Researcher: The target is a RusA family crossover junction endodeoxyribonuclease from Bacilli: MKLIINEPPIPQSRPRFDSRNKRAYEKSNIKSYKQRIGYAARKEFKKPIERDIPLEIEMKFYIPIPQYLSKVKKNRLTLDKEVEYVTKKPDLDNLLKAILDGLNGIAYFDDGQVAKLKVEKVYSFNPRTEIEILALEEE

The starting binder is a nanobody: EVQLVESGGGLVQTGGSLRLSCTASGSISSFDYMGWYRQVPGTQYELVAGIDSFGVTNYEDSVKGRFTISRDNAKNTLYLQMNSLKPEDTGMYYCAGVDSSDFGYSWGQGTQVTVSS

Predicted structure:
């Protein structure tokens, strides 16, 4: 199963309170992002994969290119090929947490079913997340 | 930090045009990516247009050819020109930016767009 989330990846963050409005401001942003992940997954999964089936998930995060890199033309080729690894924020663990939460209850019953992960983050002119979910079962 | 304030929403008839503006309290040049999200009633938030620090734009399929995002760093403003508006474009439109220092999202309070038949 393959999914593409056509927006800049949003990392999981701690909720913050706006006490004046009694709202979790950044929580609202990350919450809606997880809902969009779930909406995309619901198109591919009519029901969660059974609890006893171990899963592999592959994720590739395509991160917006920082402005300082755009001014250094020697890096253009690797940026165009989407092969420049990100060595700064956002942290990969926060990125993958947001995806796993958004898929929870839709692609699988809980993330305890995920036995294998492949994740990477690269810079891209086309920010997105590519997700592949594979059942690890013997045929 | 940086606060984002949207303006330019309103009521318009089908086929009409609006231009949304988003003004920042700080420098928008600090954002690596900026975009416009919308929440159409009864739906999820969606990114309808985005622009990076290189000027490369990305559009959601349903607005391609009708909407144009642009960024004026000198005026510290992000724009969304919306042409050939349809009733399904009705919703609250939010300006958002991703900064490079902490990869945080800044999100405005929104401006209402209503397209009548």
């Amino acid at each position: 199963m393959k999914l593409i989330i056509n927006e800049p990846p949003i990392p999981q963050s701690r909720p913050r309170f706006d006490s004046r409005n009694k709202r979790a401001y950044e929580k609202s942003n990350i919450k809606s992002y997880k809902q969009r992940i779930g909406y995309a997954a619901r198109k591919e999964f009519k029901k969660p994969i059974e609890r006893d089936i171990p899963l592999e998930i592959e994720m590739k995060f395509y991160i917006p290119i920082p402005q300082y890199l755009s001014k250094v033309k020697k890096n253009r080729l690797t940026l165009d090929k989407e092969v420049e690894y990100v060595t700064k924020k956002p942290d990969l663990d926060n990125l993958l947490k947001a995806i796993l939460d958004g898929l929870n209850g839709i692609a699988y019953f809980d993330d305890g079913q995920v036995a294998k992960l492949k994740v990477e983050k690269v810079y891209s002119f086309n920010p997105r997340t590519e997700i592949e979910i594979l059942a690890l079962e013997e045929e | 930090e940086v606060q984002l304030v949207e303006s330019g929403g309103g009521l318009v008839q089908t086929g009409g045009s609006l231009r949304l503006s988003c003004t920042a309290s700080g420098s928008i040049s600090s954002f690596d990516y900026m975009g416009w999200y919308r929440q159409v009633p009864g739906t999820q938030y969606e990114l309808v247009a985005g622009i990076d620090s290189f000027g490369v734009t990305n559009y959601e399929d349903s607005v391609k050819g009708r909407f144009t995002i642009s960024r004026d760093n000198a005026k510290n403003t992000l724009y969304l020109q919306m042409n050939s508006l349809k009733p399904e474009d009705t919703g609250m439109y939010y300006c958002a930016g991703v900064d490079s220092s902490d990869f945080g999202y800044s999100w405005g309070q929104g401006t209402q767009v209503t397209v009548s038949s």

With both chains numbered sequentially, how does it sit?

Modeller: Every structure and binding effect here is computed, not measured. The nanobody covers proline-rich target loops. In CDR1, Asp32 hydrogen-bonds to the target's Gln67 backbone, and Tyr33 lies against Pro8, Pro64 and Pro127. In CDR2, Ser53 and Asn58 bond to the backbones of Ile65 and Phe125, while Phe54 and Val56 meet Phe125. CDR3 places Phe103 among Pro11, Ile63, Pro64, Lys89 and Pro90, and Tyr105 beside Pro8 and Ile10. Framework residues Tyr37 and Leu47 meet the target's Glu7.

Researcher: What happens to affinity with Asp52→Arg + Val56→Ile + Phe103→Pro in the binder?

Modeller: Predicted affinity falls sharply, and no reliable complex emerges. Asp52 grazed the target's Phe125, Val56 rested against it, and Phe103 filled a largely nonpolar pocket. Proline probably cannot fill that space, but the replacements share the blame.

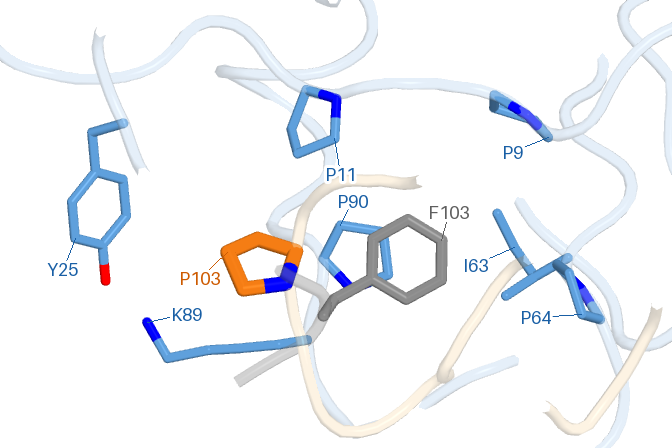
Phe103→Pro near target Pro11, Ile63, Pro64 and Pro90, with the old side chain gray, the new one orange and target residues blue. The close-ups each come from a single predicted structure, whose polar contacts are dashed; the text follows the consensus of the predictions, so the two can differ.

Researcher: Might Phe54→Ser bind more poorly than the starting design?

Modeller: Yes, much poorer binding is expected. The ring touched the target's Ile65, Ser70 and Phe125, whereas serine only brushes Ser70 and Arg76. The nanobody shifts, gaining hydrogen bonds to target Tyr39 but losing those to Glu7 and Gln67. The ring seems to steady this design's placement.

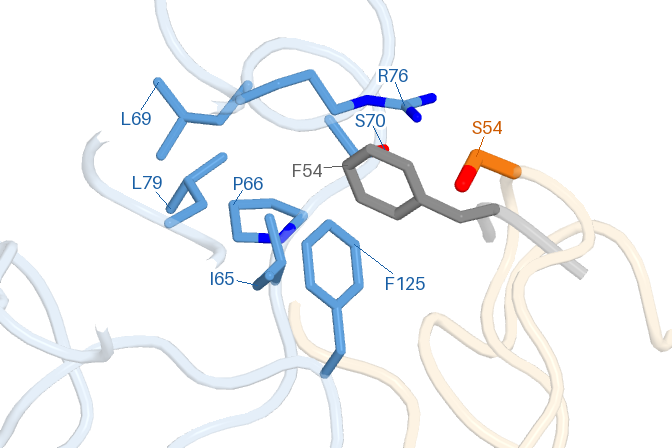
Phe54→Ser near target Ile65, Ser70, Arg76 and Phe125.

Researcher: I can only budget for improvements. Does Asp32→Met + Asp102→Arg + Phe103→Lys qualify?

Modeller: It doesn't; predicted binding drops steeply, with no dependable placement. Asp102 had no steady contact, but Asp32 bonded to the target's Gln67. Lysine at 103 would bring positive charge into a greasy pocket beside target Lys89, a plausible but unisolated cause.

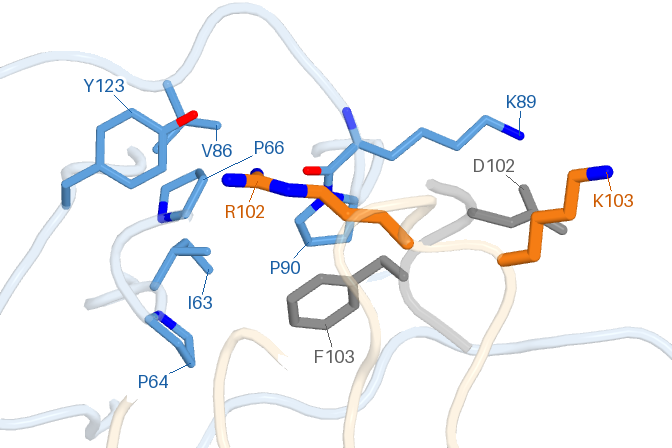
Phe103→Lys + Asp102→Arg, laid onto the earlier pose, near target Ile63, Pro64, Lys89 and Pro90.

Researcher: What is your best estimate for Phe54→Asp: stronger, weaker or preserved binding?

Modeller: Far weaker, by this estimate, and the binding arrangement becomes uncertain. A short, charged side chain is probably a poor substitute for a ring against the target's Ile65 and Phe125.

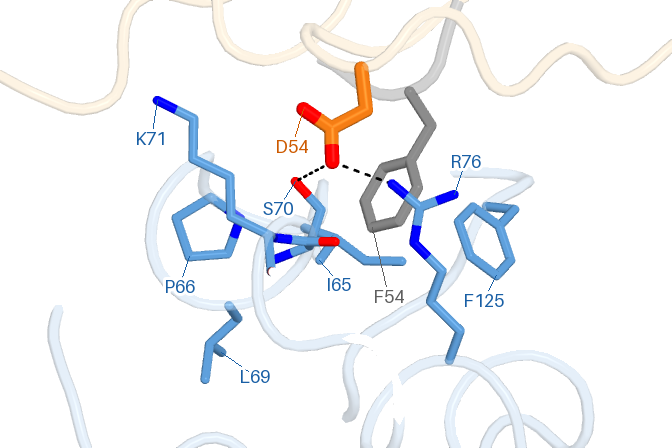
Phe54→Asp near target Ile65, Ser70 and Phe125.

Researcher: Does Phe54→Ala weaken or strengthen the grip?

Modeller: It weakens the modelled grip greatly, again leaving no trustworthy complex. Alanine is uncharged, so losing the ring's surface against Ile65 and Phe125 appears damaging enough in this background.

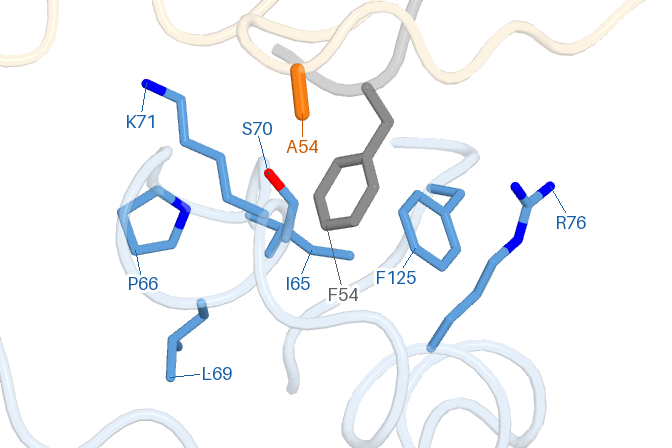
Phe54→Ala near target Ile65, Ser70 and Phe125.

Researcher: Does Phe54→Val reduce binding?

Modeller: Yes, predicted binding falls, though less severely. Valine touches the target's Ser70 and Lys71 but misses Ile65 and Phe125. The nanobody shifts, bringing its Asp52 against Phe125 and losing hydrogen bonds to Glu7 and Gln67. Valine's nonpolar bulk may compensate partly, without the ring's reach.

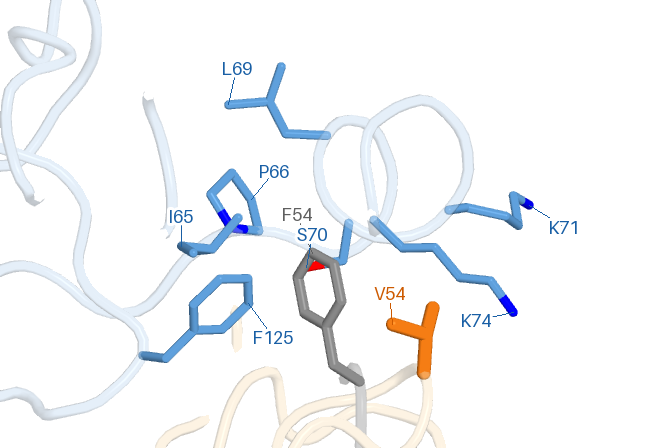
Phe54→Val near target Ile65, Ser70, Lys71 and Phe125.

Researcher: What does Tyr105→Pro do to affinity?

Modeller: Computed affinity falls a long way. Tyrosine hydrogen-bonded to the target's Pro8 backbone and touched Ile10. Proline touches both and makes a backbone bond to Asn29, but the Pro8 bond disappears, as do those to Glu7 and Phe125. The binder's Asp102 also nears the like-charged target Asp91. Proline's rigidity may distort CDR3.

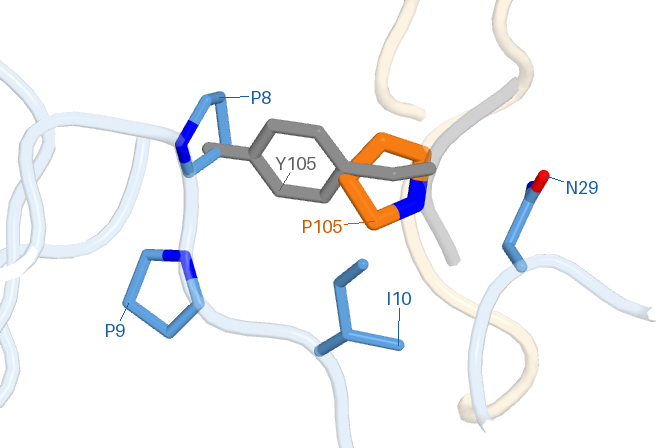
Tyr105→Pro, with the old binder laid onto the new pose, near target Pro8, Ile10 and Asn29.

Researcher: Would you expect Tyr105→Phe to bind more poorly?

Modeller: Yes, poorer binding is expected. The ring meets the target's Ile10 and Asn29, but without the hydroxyl it cannot bond to Pro8, and the binder's Phe103 loses touch with Ile63. A polar tip may suit this site. The starting design remains the current lead.

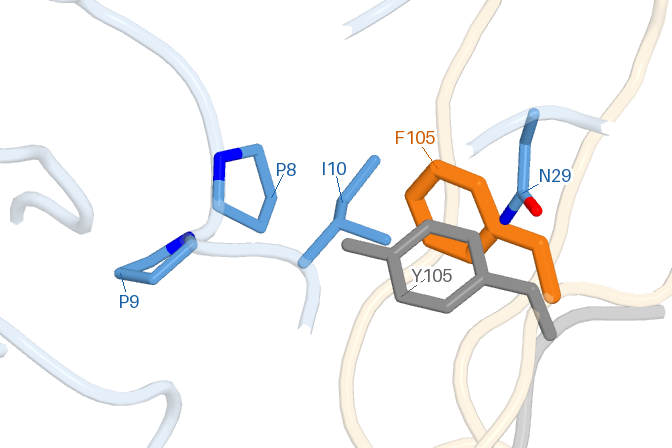
Tyr105→Phe near target Pro8, Ile10 and Asn29.

Researcher: Does Ser101→Glu earn a place in my budget?

Modeller: It does; predicted binding goes up, making this mutant the current lead. Serine had no steady contact, while glutamate just reaches the target's Lys89, and the binder's Phe31 gains a backbone bond to Gln67. Opposite charges may help, though such faint contact explains little.

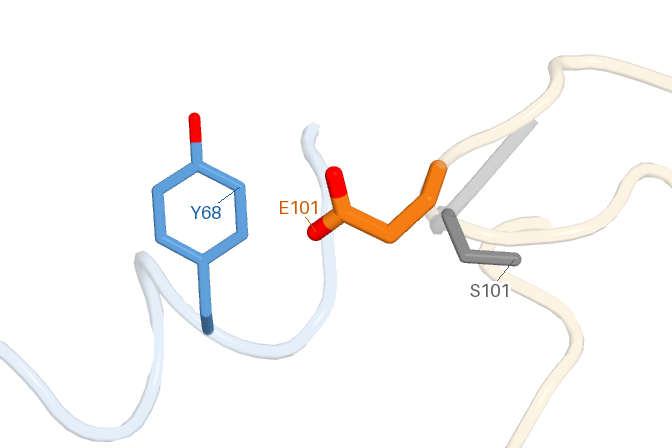
Ser101→Glu near target Tyr68.

Researcher: By your estimate, does adding Ser100→Ile strengthen, weaken or preserve binding?

Modeller: It weakens it, by this estimate. Serine had no steady partner. Isoleucine reaches the target's Pro64, but the binder's Phe103 loses that same contact, suggesting competition for space. Ser100 stays.

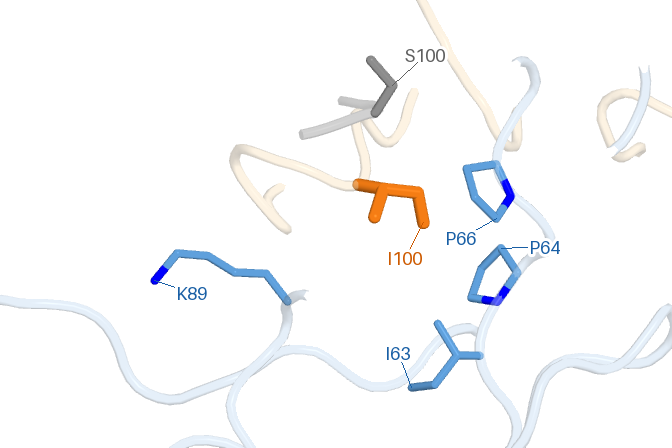
Ser100→Ile near target Ile63, Pro64, Pro66 and Lys89.

Researcher: Which way does Asp32→Val move the grip?

Modeller: It strengthens the predicted grip. Aspartate touched the target's Pro66 and bonded to Gln67; valine lies along Pro64, Ile65 and Pro66. The binder's Ser29 and Phe31 also lose bonds to Gln67, while Phe54 gains contact there. A nonpolar fit apparently outweighs the lost hydrogen bonds. The current lead now carries Val32 and Glu101.

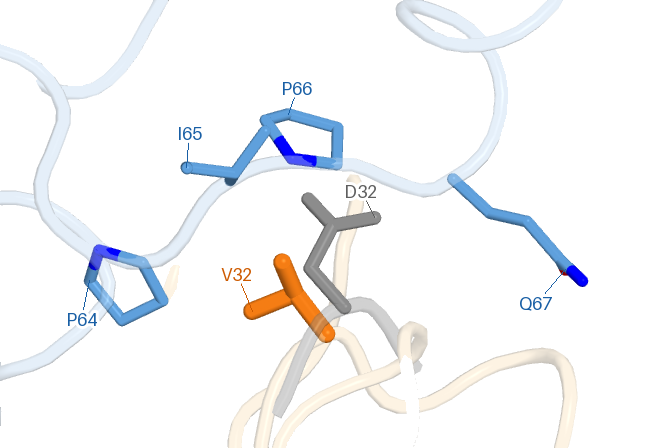
Asp32→Val near target Pro64, Ile65, Pro66 and Gln67.

Researcher: Does Val32→Ile + Asp102→Arg + Phe103→Ile reduce binding?

Modeller: Yes, drastically in the prediction, which finds no convincing complex. Val32 fitted the target's Pro64–Pro66 stretch, and Asp102 skimmed Pro11. Isoleucine at 103 is nonpolar but lacks the broad ring that spanned the pocket. That could matter, although neither companion replacement can be cleared.

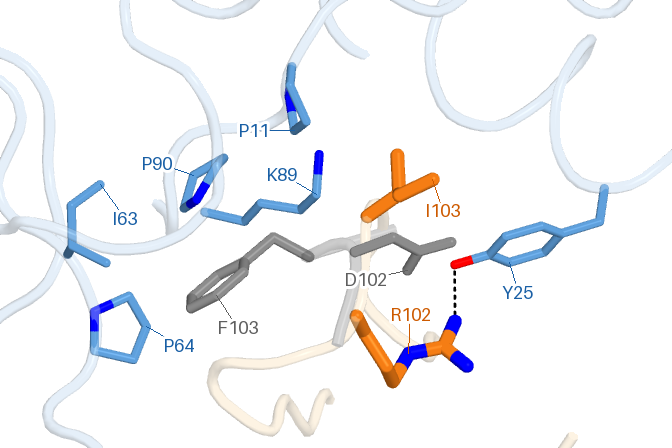
Phe103→Ile + Asp102→Arg near target Pro11, Ile63, Pro64 and Pro90.

Researcher: What happens to affinity with Phe54→Ser + Phe103→Tyr + Tyr105→Gln?

Modeller: Predicted affinity rises, and this mutant becomes the current lead. Tyr103 keeps phenylalanine's pocket contacts and adds a hydrogen bond to the target's Pro64 backbone. Gln105 retains the Ile10 contact and the backbone bond to Asn29 that Tyr105 had in the previous lead. Ser54 only grazes Ser70 and Phe125, yet is tolerated here despite its cost alone in the starting design. Firmer anchoring elsewhere may compensate, but no single replacement can take the credit.

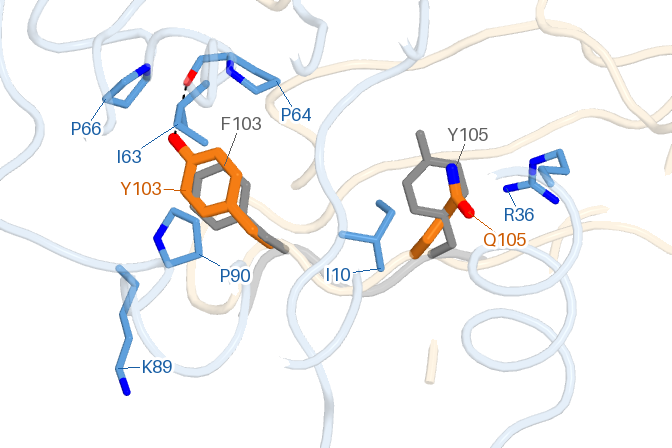
Phe103→Tyr + Tyr105→Gln near target Ile10, Ile63, Pro64 and Pro90.

Researcher: Might Ser53→Asp + Val56→Asp + Asn58→Asp bind more poorly?

Modeller: Yes, far poorer binding is expected, with no settled arrangement. Ser53 and Asn58 bonded to the target's Ile65 and Phe125 backbones, and Val56 covered Phe125. Clustered negative charges probably suit that nonpolar patch badly, and aspartate cannot donate hydrogen bonds as serine and asparagine do.

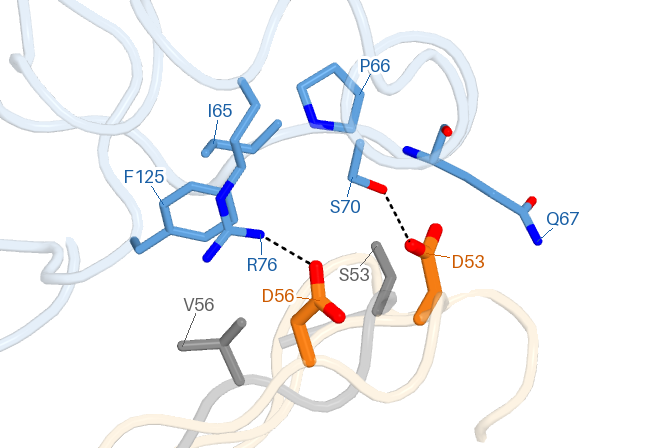
Ser53→Asp + Val56→Asp near target Ile65, Gln67 and Phe125.

Researcher: Does Tyr103→Leu qualify as an improvement?

Modeller: It doesn't; predicted binding goes down sharply. Leucine keeps the target's Ile63 and Pro90 but loses Pro11, Lys89 and Pro64, including the hydrogen bond. This lone replacement suggests that being hydrophobic is not enough to fill the pocket.

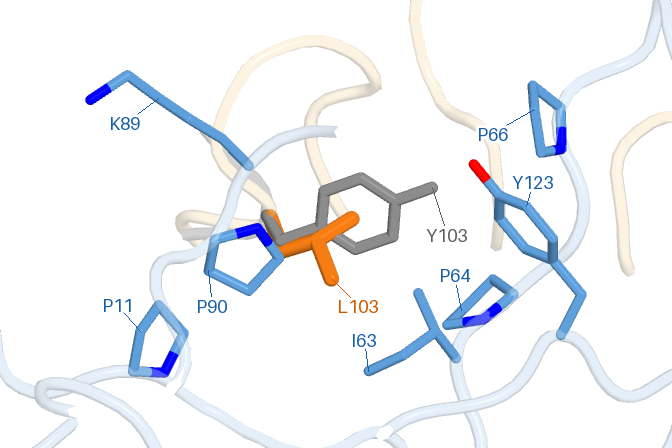
Tyr103→Leu near target Pro11, Ile63, Pro64, Lys89 and Pro90.

Researcher: Which design is best overall?

Modeller: The one carrying Asp32→Val + Phe54→Ser + Ser101→Glu + Phe103→Tyr + Tyr105→Gln, predicted to bind far better than the start, with a confidently modelled interface: EVQLVESGGGLVQTGGSLRLSCTASGSISSFVYMGWYRQVPGTQYELVAGIDSSGVTNYEDSVKGRFTISRDNAKNTLYLQMNSLKPEDTGMYYCAGVDSEDYGQSWGQGTQVTVSS

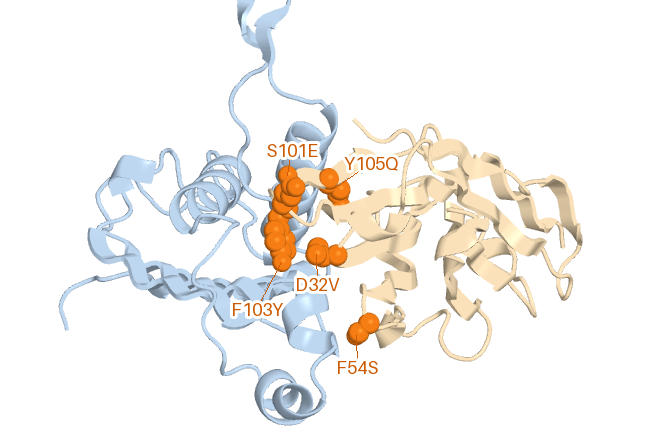
The final complex, with the target pale blue, the binder pale orange and side chains that differ from the start as orange spheres.

Researcher: What does this target want from a binder?

Modeller: The predictions favor an aromatic ring at binder position 103, with tyrosine also bonding to the target's Pro64. They favor valine at 32 against the target's prolines, glutamate at 101 near Lys89, and a small residue at 100. Position 105 appears to suit a polar-tipped side chain that still touches Ile10. The best design keeps Tyr33 against the prolines, Tyr37 and Leu47 at target Glu7, nonpolar Val56 on Phe125, and the hydrogen bonds from Ser53 and Asn58.

They disfavor nonaromatic residues at 103, proline or phenylalanine at 105, and clustered acids in CDR2. Shrinking Phe54 is costly alone, and serine there is supported only alongside the other replacements.